Point mutations in a minibinder designed against a Marinimicrobia 3-keto-disaccharide hydrolase domain-containing protein

Target sequence: MKHPIKALFLTSCLFSQVIDTTLDLSLLAAGEKWAVYNRAVTVLKDGQNRGVYLDEKPNQGVAWLPSFEIGDGVIEVDLKGRNEPGRSFVGIAFHGINVENYEVVYLRPFNFRAESEARQSHSIQYVLVPSHEWHRLRTENPGKYEAAIVSPPSSEDWVHLRLDLDGPTVRVFIDNASEPALIVDRIGAEEKGWIGLWVGHNSDGMFANLKVSLK

Starting binder sequence (94 residues): MAKKEKFTITIKGKKYTFDENKFVLEYKTENGEKFTLIIIPYESKDGKKKVKAVIKNPGEDPESIYRILEVIIEVLAKKGYDVEELKKKLDSVI

In silico complex, binder last:
């Protein structure tokens, strides 16, 4: 009997693959399955993209998917901002436990191709809301929770964002690059929570093609 | 000689005129946060006109600070100041 340990092990590995879920964002605009905080959401249609637009308001806004939690896994989305300094913070919230406490990885499109290398280094940001936001992190740990994008996209283009969540580590990939643009040890202590589409203070954003792969 | 001038800047349609030795701007953002910006023109040891800034209580709203510093940099550059320290401050808040 048996082999079989090798065969069983290989079979187990194959059946333990994560399940990919492509989420239909049109339900968000219809007000179904999503909990939207501090934003109005409208359908974005653009031929090949079926997505949503979150409007510009003071303070952060998040469209939460409360029936769905992620611990470890992969979140992918196409998102689009603007070349407007201080008015285009767009990203993904994750490990959300309520509307005020969550982690975010977000982009600052107005910095992607800025003339200054210092500004470009502020293109991708990790934060823990509310205790460790960008100003605190940049002051206390300069350069640790943010990064430039190699071969950056235009500030006004769709950008593919992929987050690999792996225990204490988040790896951030832009436009399917082979190497992560940012690697951080998470400050947040939550092992799982909600996923949300996030926009920052005085920012709007466009989102399409949200895909989640659980581990 | 560069120093001791009055400076006029316009922010959202309001004019501010400041003392030529240094000027202090207290500003309330749209989300109710308040910060203090202190601009200090000076001459370096080699006689060059320079300027530095201190930001107190910058909060998490970078847009207002960015726009205000842009205006100040433009005004002081036109008056012959070396604004490189201000440009670095601008980069640090965005």
């Amino acid at each position: 009997m048996k082999h079989p340990i090798k065969a069983l092990f290989l079979t187990s590995c194959l059946f333990s693959q994560v399940i990919d879920t492509t989420l239909d964002l049109s339900l968000l605009a219809a007000g179904e399955k999503w909990a939207v905080y501090n934003r109005a959401v409208t359908v974005l249609k653009d031929g090949q993209n079926r997505g949503v637009y979150l409007d510009e308001k003071p303070n952060q806004g998040v469209a939460w998917l409360p029936s769905f939690e992620i611990g470890d896994g992969v979140i992918e989305v196409d998102l689009k901002g603007r070349n407007e300094p201080g008015r285009s913070f767009v990203g993904i919230a994750f490990h959300g436990i309520n509307v005020e406490n969550y982690e975010v990885v977000y982009l600052r499109p107005f910095n992607f191709r800025a003339e200054s290398e210092a500004r470009q280094s502020h293109s991708i940001q990790y934060v823990l809301v509310p205790s460790h936001e960008w100003h605190r992190l940049r002051t206390e740990n300069p350069g640790k929770y943010e990064a430039a994008i190699v071969s950056p996209p235009s500030s006004e283009d769709w950008v593919h964002l992929r987050l690999d969540l792996d225990g204490p580590t988040v790896r951030v990939f832009i436009d399917n690059a082979s190497e992560p643009a940012l690697i951080v040890d998470r400050i947040g202590a939550e092992e799982k929570g909600w996923i949300g589409l996030w926009v920052g203070h005085n920012s709007d954003g466009m989102f399409a093609n949200l895909k989640v792969s659980l581990k | 000689m560069a120093k001791k001038e009055k400076f006029t800047i316009t922010i959202k349609g309001k004019k501010y005129t400041f003392d030529e030795n240094k000027f202090v701007l207290e500003y309330k953002t749209e989300n109710g946060e308040k910060f203090t910006l202190i601009i200090i023109p000076y001459e370096s040891k080699d006689g060059k006109k320079k300027v530095k800034a201190v930001i107190k209580n910058p909060g998490e709203d970078p847009e207002s600070i960015y726009r205000i510093l842009e205006v100040i940099i433009e005004v002081l550059a036109k008056k012959g100041y070396d604004v490189e320290e201000l440009k670095k401050k601008l980069d640090s808040v965005i």

The site on the target was built from loops, notably E84 to R87, F89, R108, E133, H201 and N202, and from helical residues including F110, N111, R119, H122, W134, H135 and R138. The binder met it mainly with two segments: its first helix and the preceding loop (P58 to R67), and the end of its second helix and the C-terminus (D91 to I94).

All structures and outcomes were computed, and none was measured in an experiment. Each candidate carried one mutation and was compared with the reference, meaning the best design up to that point, initially the starting binder.

In terms of predicted binding, E63L was a step backward from the reference. In the binder's first helix, E63 had packed against target G86 and R87, forming a salt bridge with R87 and a hydrogen bond with target N202. Leucine kept the packing but could make neither polar interaction, which probably accounted for the decline. Binder E60 also lost hydrogen bonds involving the backbone at target W134 and H135. The mutation was not kept.

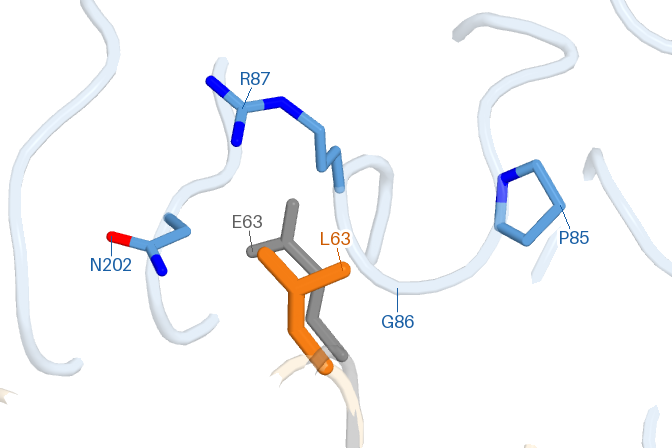
E63L beside target P85, G86, R87 and N202, with the old side chain in gray, the new one in orange and target residues in blue. Each close-up shows one of several predicted models, with close polar atoms joined by dashes; the text goes by what most predictions agree on, which may be fewer bonds.

Carrying N31K, the binder was essentially unchanged in predicted binding. N31, in a binder loop, had rested against target H201, and the longer lysine reached target N59 as well. The same E60 hydrogen bonds disappeared here with no net penalty, a hint that they mattered little. N31 was retained.

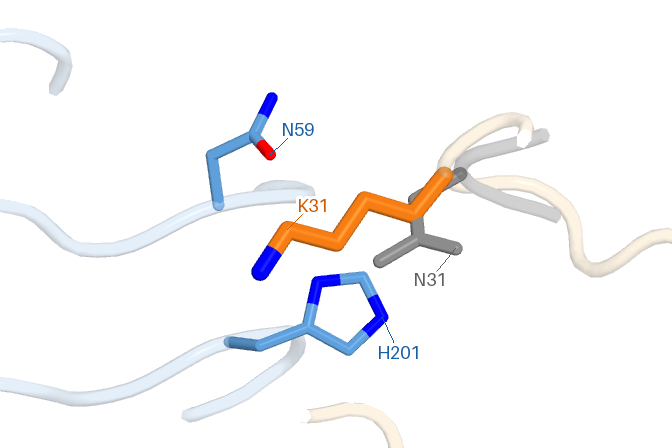
N31K with target N59 and H201.

The I94A variant was predicted to bind far worse than the reference and was discarded. The binder's terminal isoleucine had packed against target P85, F110 and R119, with backbone hydrogen bonds to target R108 and N111. With alanine, the complex could not be modelled reliably. A methyl group presumably filled too little of this space to hold the chain end in place.

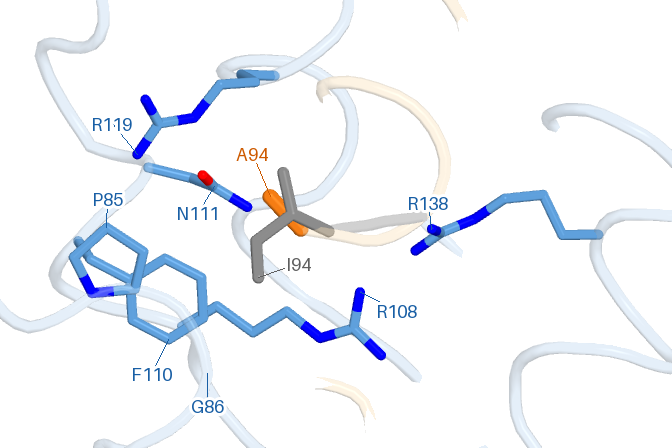
I94A among target P85, R108, F110, N111 and R119.

Predicted binding by the P62M variant resembled that of the reference. P62, at the start of the binder's first helix, lay against the aromatic rings of target F89 and W134. Methionine preserved this nonpolar contact and extended to target R108, while binder E60 again lost its backbone-mediated bonds to target W134 and H135. The extra reach brought no net benefit, and proline stayed.

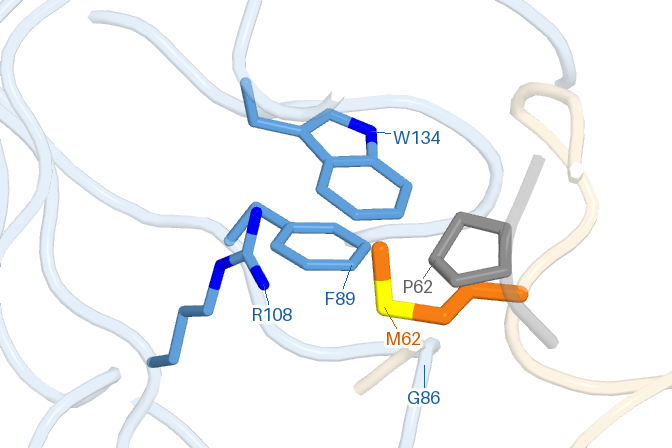
P62M with target F89, R108 and W134.

Y66Q was a large step backward in predicted binding and was rejected. Y66, in the binder's first helix, had packed on target P85, and the glutamine variant gave no trustworthy model of the complex. Aromatic rings stack well against proline, and a flexible polar side chain was probably a poor substitute for that flat surface.

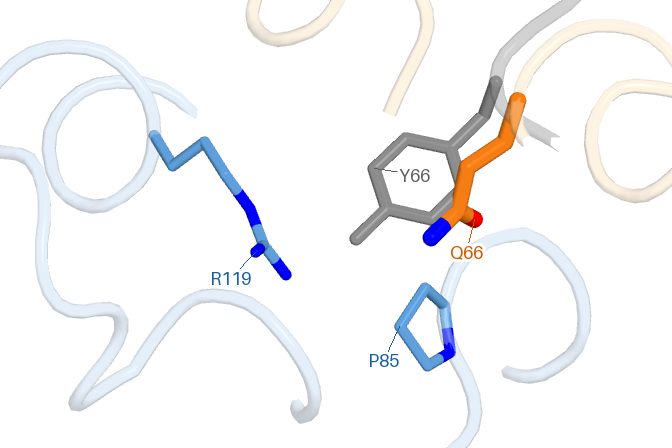
Y66Q near target P85 and R119.

With E60D, the binder's predicted binding was about the same as the reference's. E60, in the loop before the first helix, had hydrogen bonded to target W134 and H135, but it also pressed against target E133, which carries the same charge. The shorter aspartate withdrew from all of these and only grazed target H201. Binder G59 picked up a backbone hydrogen bond to target W134, and binder N31 lost its contact with H201. These changes may have offset one another, and the mutation was not adopted.

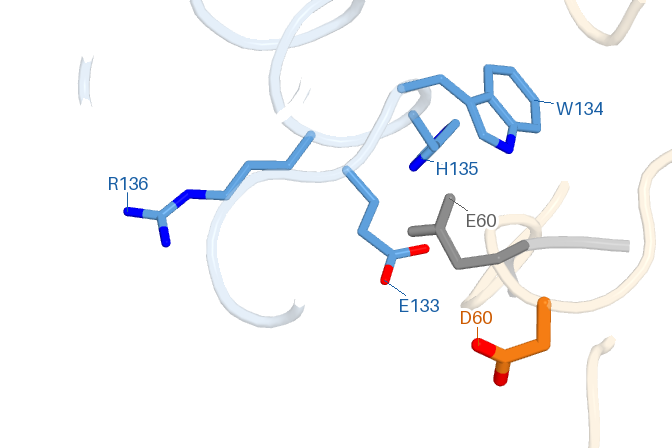
E60D with target E133, W134 and H135.

The D61L variant was judged much worse in predicted binding. D61, in the same binder loop, had both packed against target H201 and hydrogen bonded to it. Leucine is similar in shape but cannot accept a hydrogen bond, and no dependable binding arrangement emerged for it. The polar pairing with the histidine therefore seemed important, and D61 was kept.

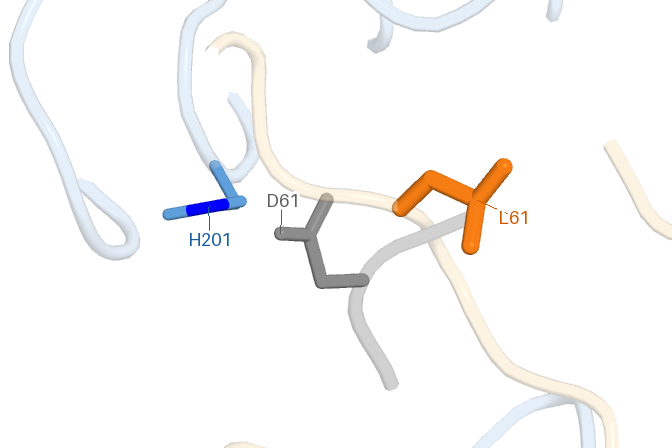
D61L next to target H201.

Predicted binding by the E60Q variant surpassed that of the reference. Glutamine gave up the glutamate's hydrogen bonds to target W134 and H135 and made only light contact with target E133 and H201, while binder N31 again left H201. Removing a negative charge near E133 was a plausible source of the gain. Aspartate had also moved away from E133 without helping, although it remained charged, so this explanation was tentative. The E60Q design became the reference.

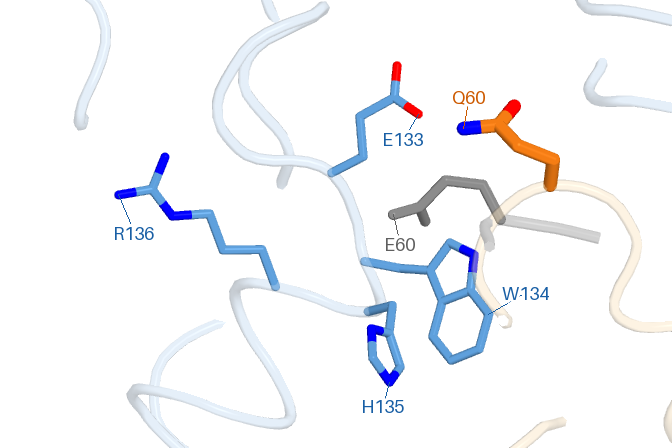
E60Q with target E133, W134 and H135.

In predicted binding, E63D was an improvement over this new reference. Aspartate preserved the packing on target G86 and R87, the salt bridge with R87 and the hydrogen bond to target N202. The only other change brought binder R67 near the like-charged R87, so the contacts did not explain the gain. A shorter side chain may have held the carboxylate in place with less loss of flexibility. E63D was carried forward with E60Q.

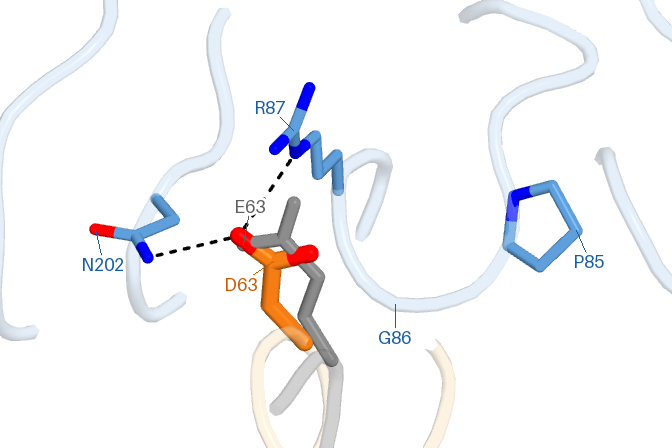
E63D with target G86, R87 and N202.

Carrying I94F, the binder was severely impaired in predicted binding. Phenylalanine still touched target P85, G86 and F110, but it lost the isoleucine's packing on target R119, and its backbone bonded to target R138 instead of R108 and N111. Binder D61 also ceased to pack on target H201. The bulky ring apparently displaced the chain end, which together with the alanine result suggested a need for a close fit. Isoleucine was retained.

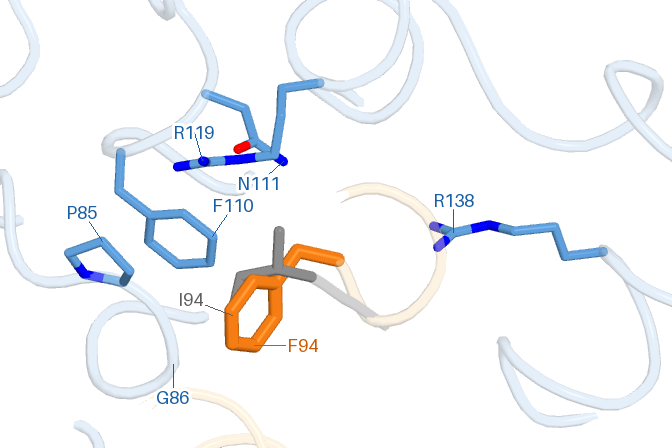
I94F among target P85, F110, N111, R119 and R138.

The R67I variant was predicted to bind less well than the reference. R67, in the binder's first helix, had formed a salt bridge with target E84 and a hydrogen bond to the backbone of target P85, despite lying near target R87. Isoleucine made no lasting contact with the target. Elsewhere, binder K12 gained a salt bridge with target E56 while approaching the like-charged R87, and binder Y66 bonded to target R119, but binder N31 lost a hydrogen bond to target N59 and binder D61 its packing on target H201. The arginine's polar contacts seemed to be worth more than the repulsion they entailed, and R67 stayed.

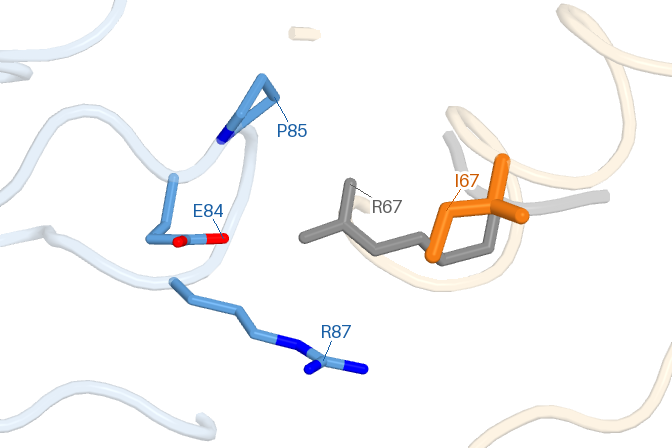
R67I with target E84, P85 and R87.

Predicted binding by the I11V variant was close to that of the reference. Position 11 lay in the binder's first strand, and neither side chain touched the target consistently. Binder E30 gained a contact with target P58, without evident effect. A conservative change away from the interface appeared to be tolerated, but it was not carried forward.

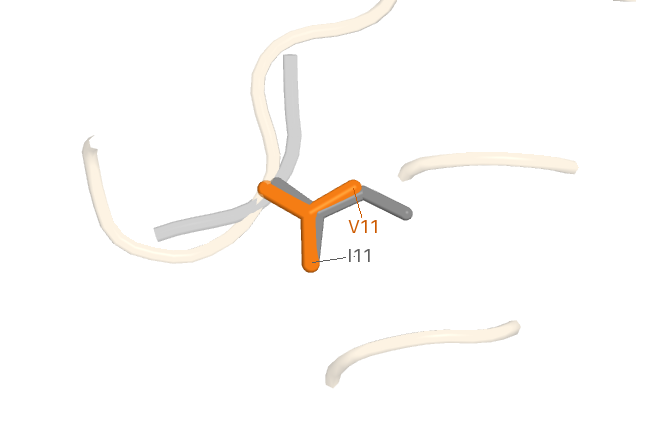
I11V, with no target residue near enough to be drawn.

For predicted binding, I94K was a major setback and was discarded. Isoleucine's packing on target P85, G86, F110 and R119 gave way to a complex that could not be modelled with confidence. Lysine lacks the compact, branched shape of isoleucine, and its positive charge was probably unwelcome near target R108, R119 and R138.

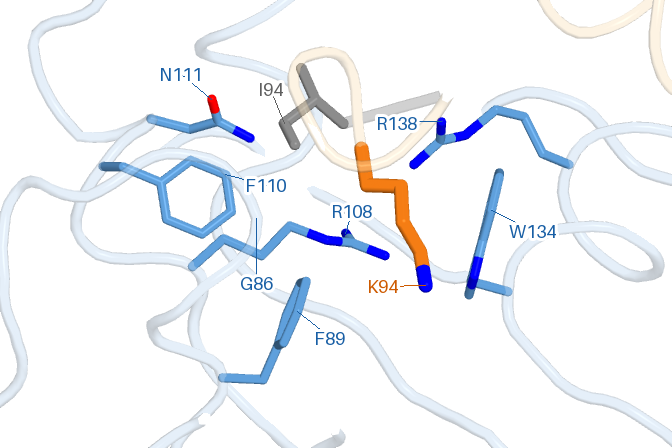
I94K among target R108, F110, N111 and R138.

With Y66L, the binder was greatly weakened in predicted binding. Leucine still packed on target P85, as tyrosine had, but binder R67 lost its salt bridge with target E84 and binder I94 no longer packed on target F110. Hydrophobicity alone thus seemed insufficient here, and the ring may have helped to position both binding segments. Y66 was kept.

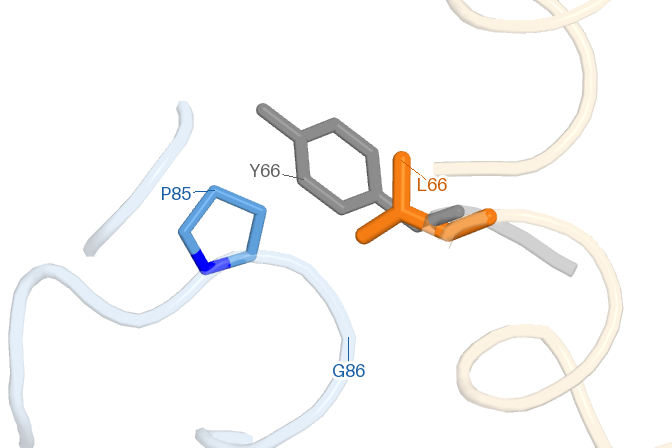
Y66L beside target P85 and G86.

The P62I variant was judged better than the reference in predicted binding. In this reference, proline packed only on target F89, whereas isoleucine engaged both F89 and W134. Binder P58 and V93 also came to pack on target W134, and V93 gained a backbone hydrogen bond to target R138. Methionine had touched both aromatic residues without benefit, though in the starting background, so the gain may have come from the more rigid, branched side chain and the closer packing around W134. P62I joined E60Q and E63D in the reference.

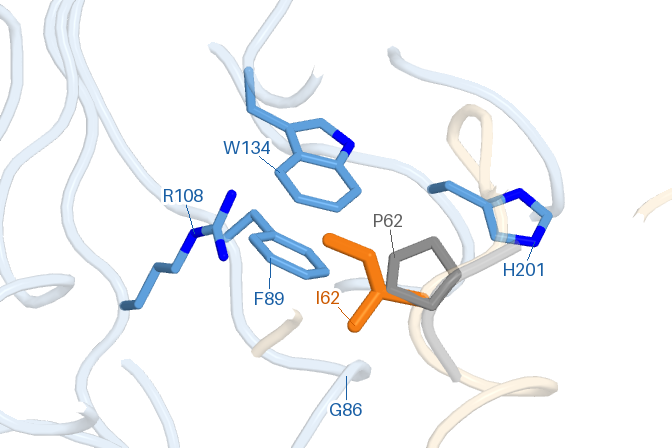
P62I with target F89, R108 and W134.

Predicted binding by the Y66F variant matched that of the reference. Phenylalanine packed on target P85 just as tyrosine did. Set against the glutamine and leucine results, this suggested that the position needed the aromatic ring and could do without the hydroxyl. With nothing gained, tyrosine remained.

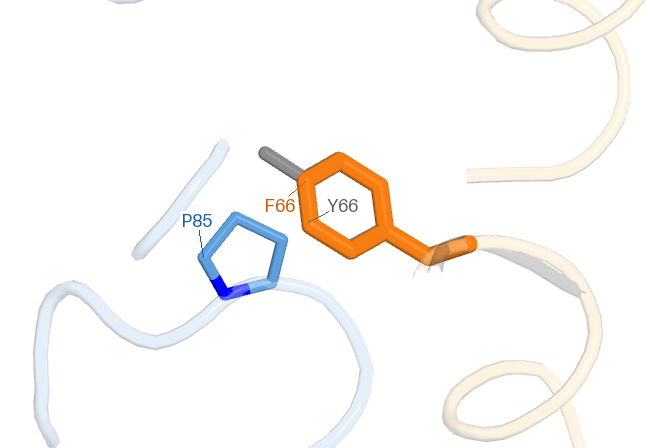
Y66F against target P85.

V93L was neither a gain nor a loss in predicted binding. V93, at the end of the binder's second helix, had packed on target W134 and made a backbone hydrogen bond to target R138. Leucine only brushed those residues and target R108. The lack of a penalty suggested that the valine's contacts were not essential, and the mutation was not adopted.

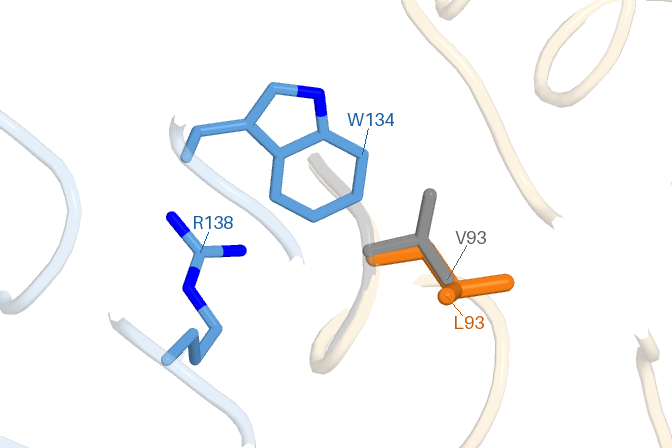
V93L with target W134 and R138.

The best design overall combined E60Q, P62I and E63D. It was predicted to bind far better than the starting binder, and its interface was modelled with confidence.

Final binder sequence: MAKKEKFTITIKGKKYTFDENKFVLEYKTENGEKFTLIIIPYESKDGKKKVKAVIKNPGQDIDSIYRILEVIIEVLAKKGYDVEELKKKLDSVI

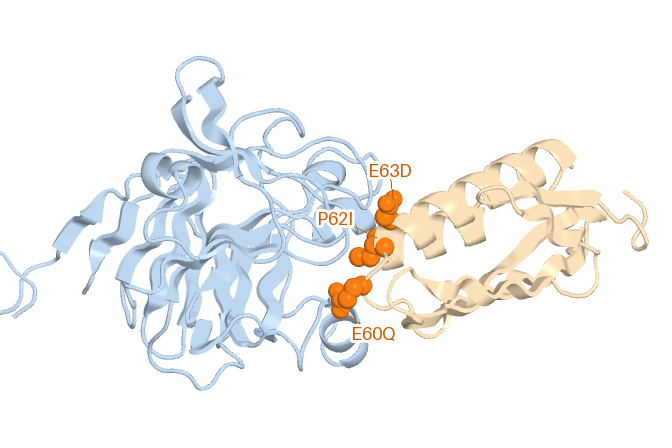
The whole final complex, with the target in pale blue, the binder in pale orange and the side chains that differ from the start as orange spheres.

The predictions favored a binder that held the target's E84 to R87 loop with complementary side chains: an aromatic ring at position 66 on P85, arginine at 67 toward E84, and a carboxylate at 63, preferably aspartate, toward R87 and N202. They also favored aspartate at binder position 61 against target H201, isoleucine at 62 against target F89 and W134, neutral glutamine at 60 beside target E133, and a terminal isoleucine at 94 fitted among target P85, F110 and R119. Binder D91 and S92 added hydrogen bonds to target S116, H122 and R138 but were never varied, while positions 11, 31 and 93 tolerated the substitutions tried. The changes to avoid, on these predictions, were aliphatic replacements for the charged residues at 61, 63 and 67, loss of the ring at 66, and a small, aromatic or positively charged residue at 94.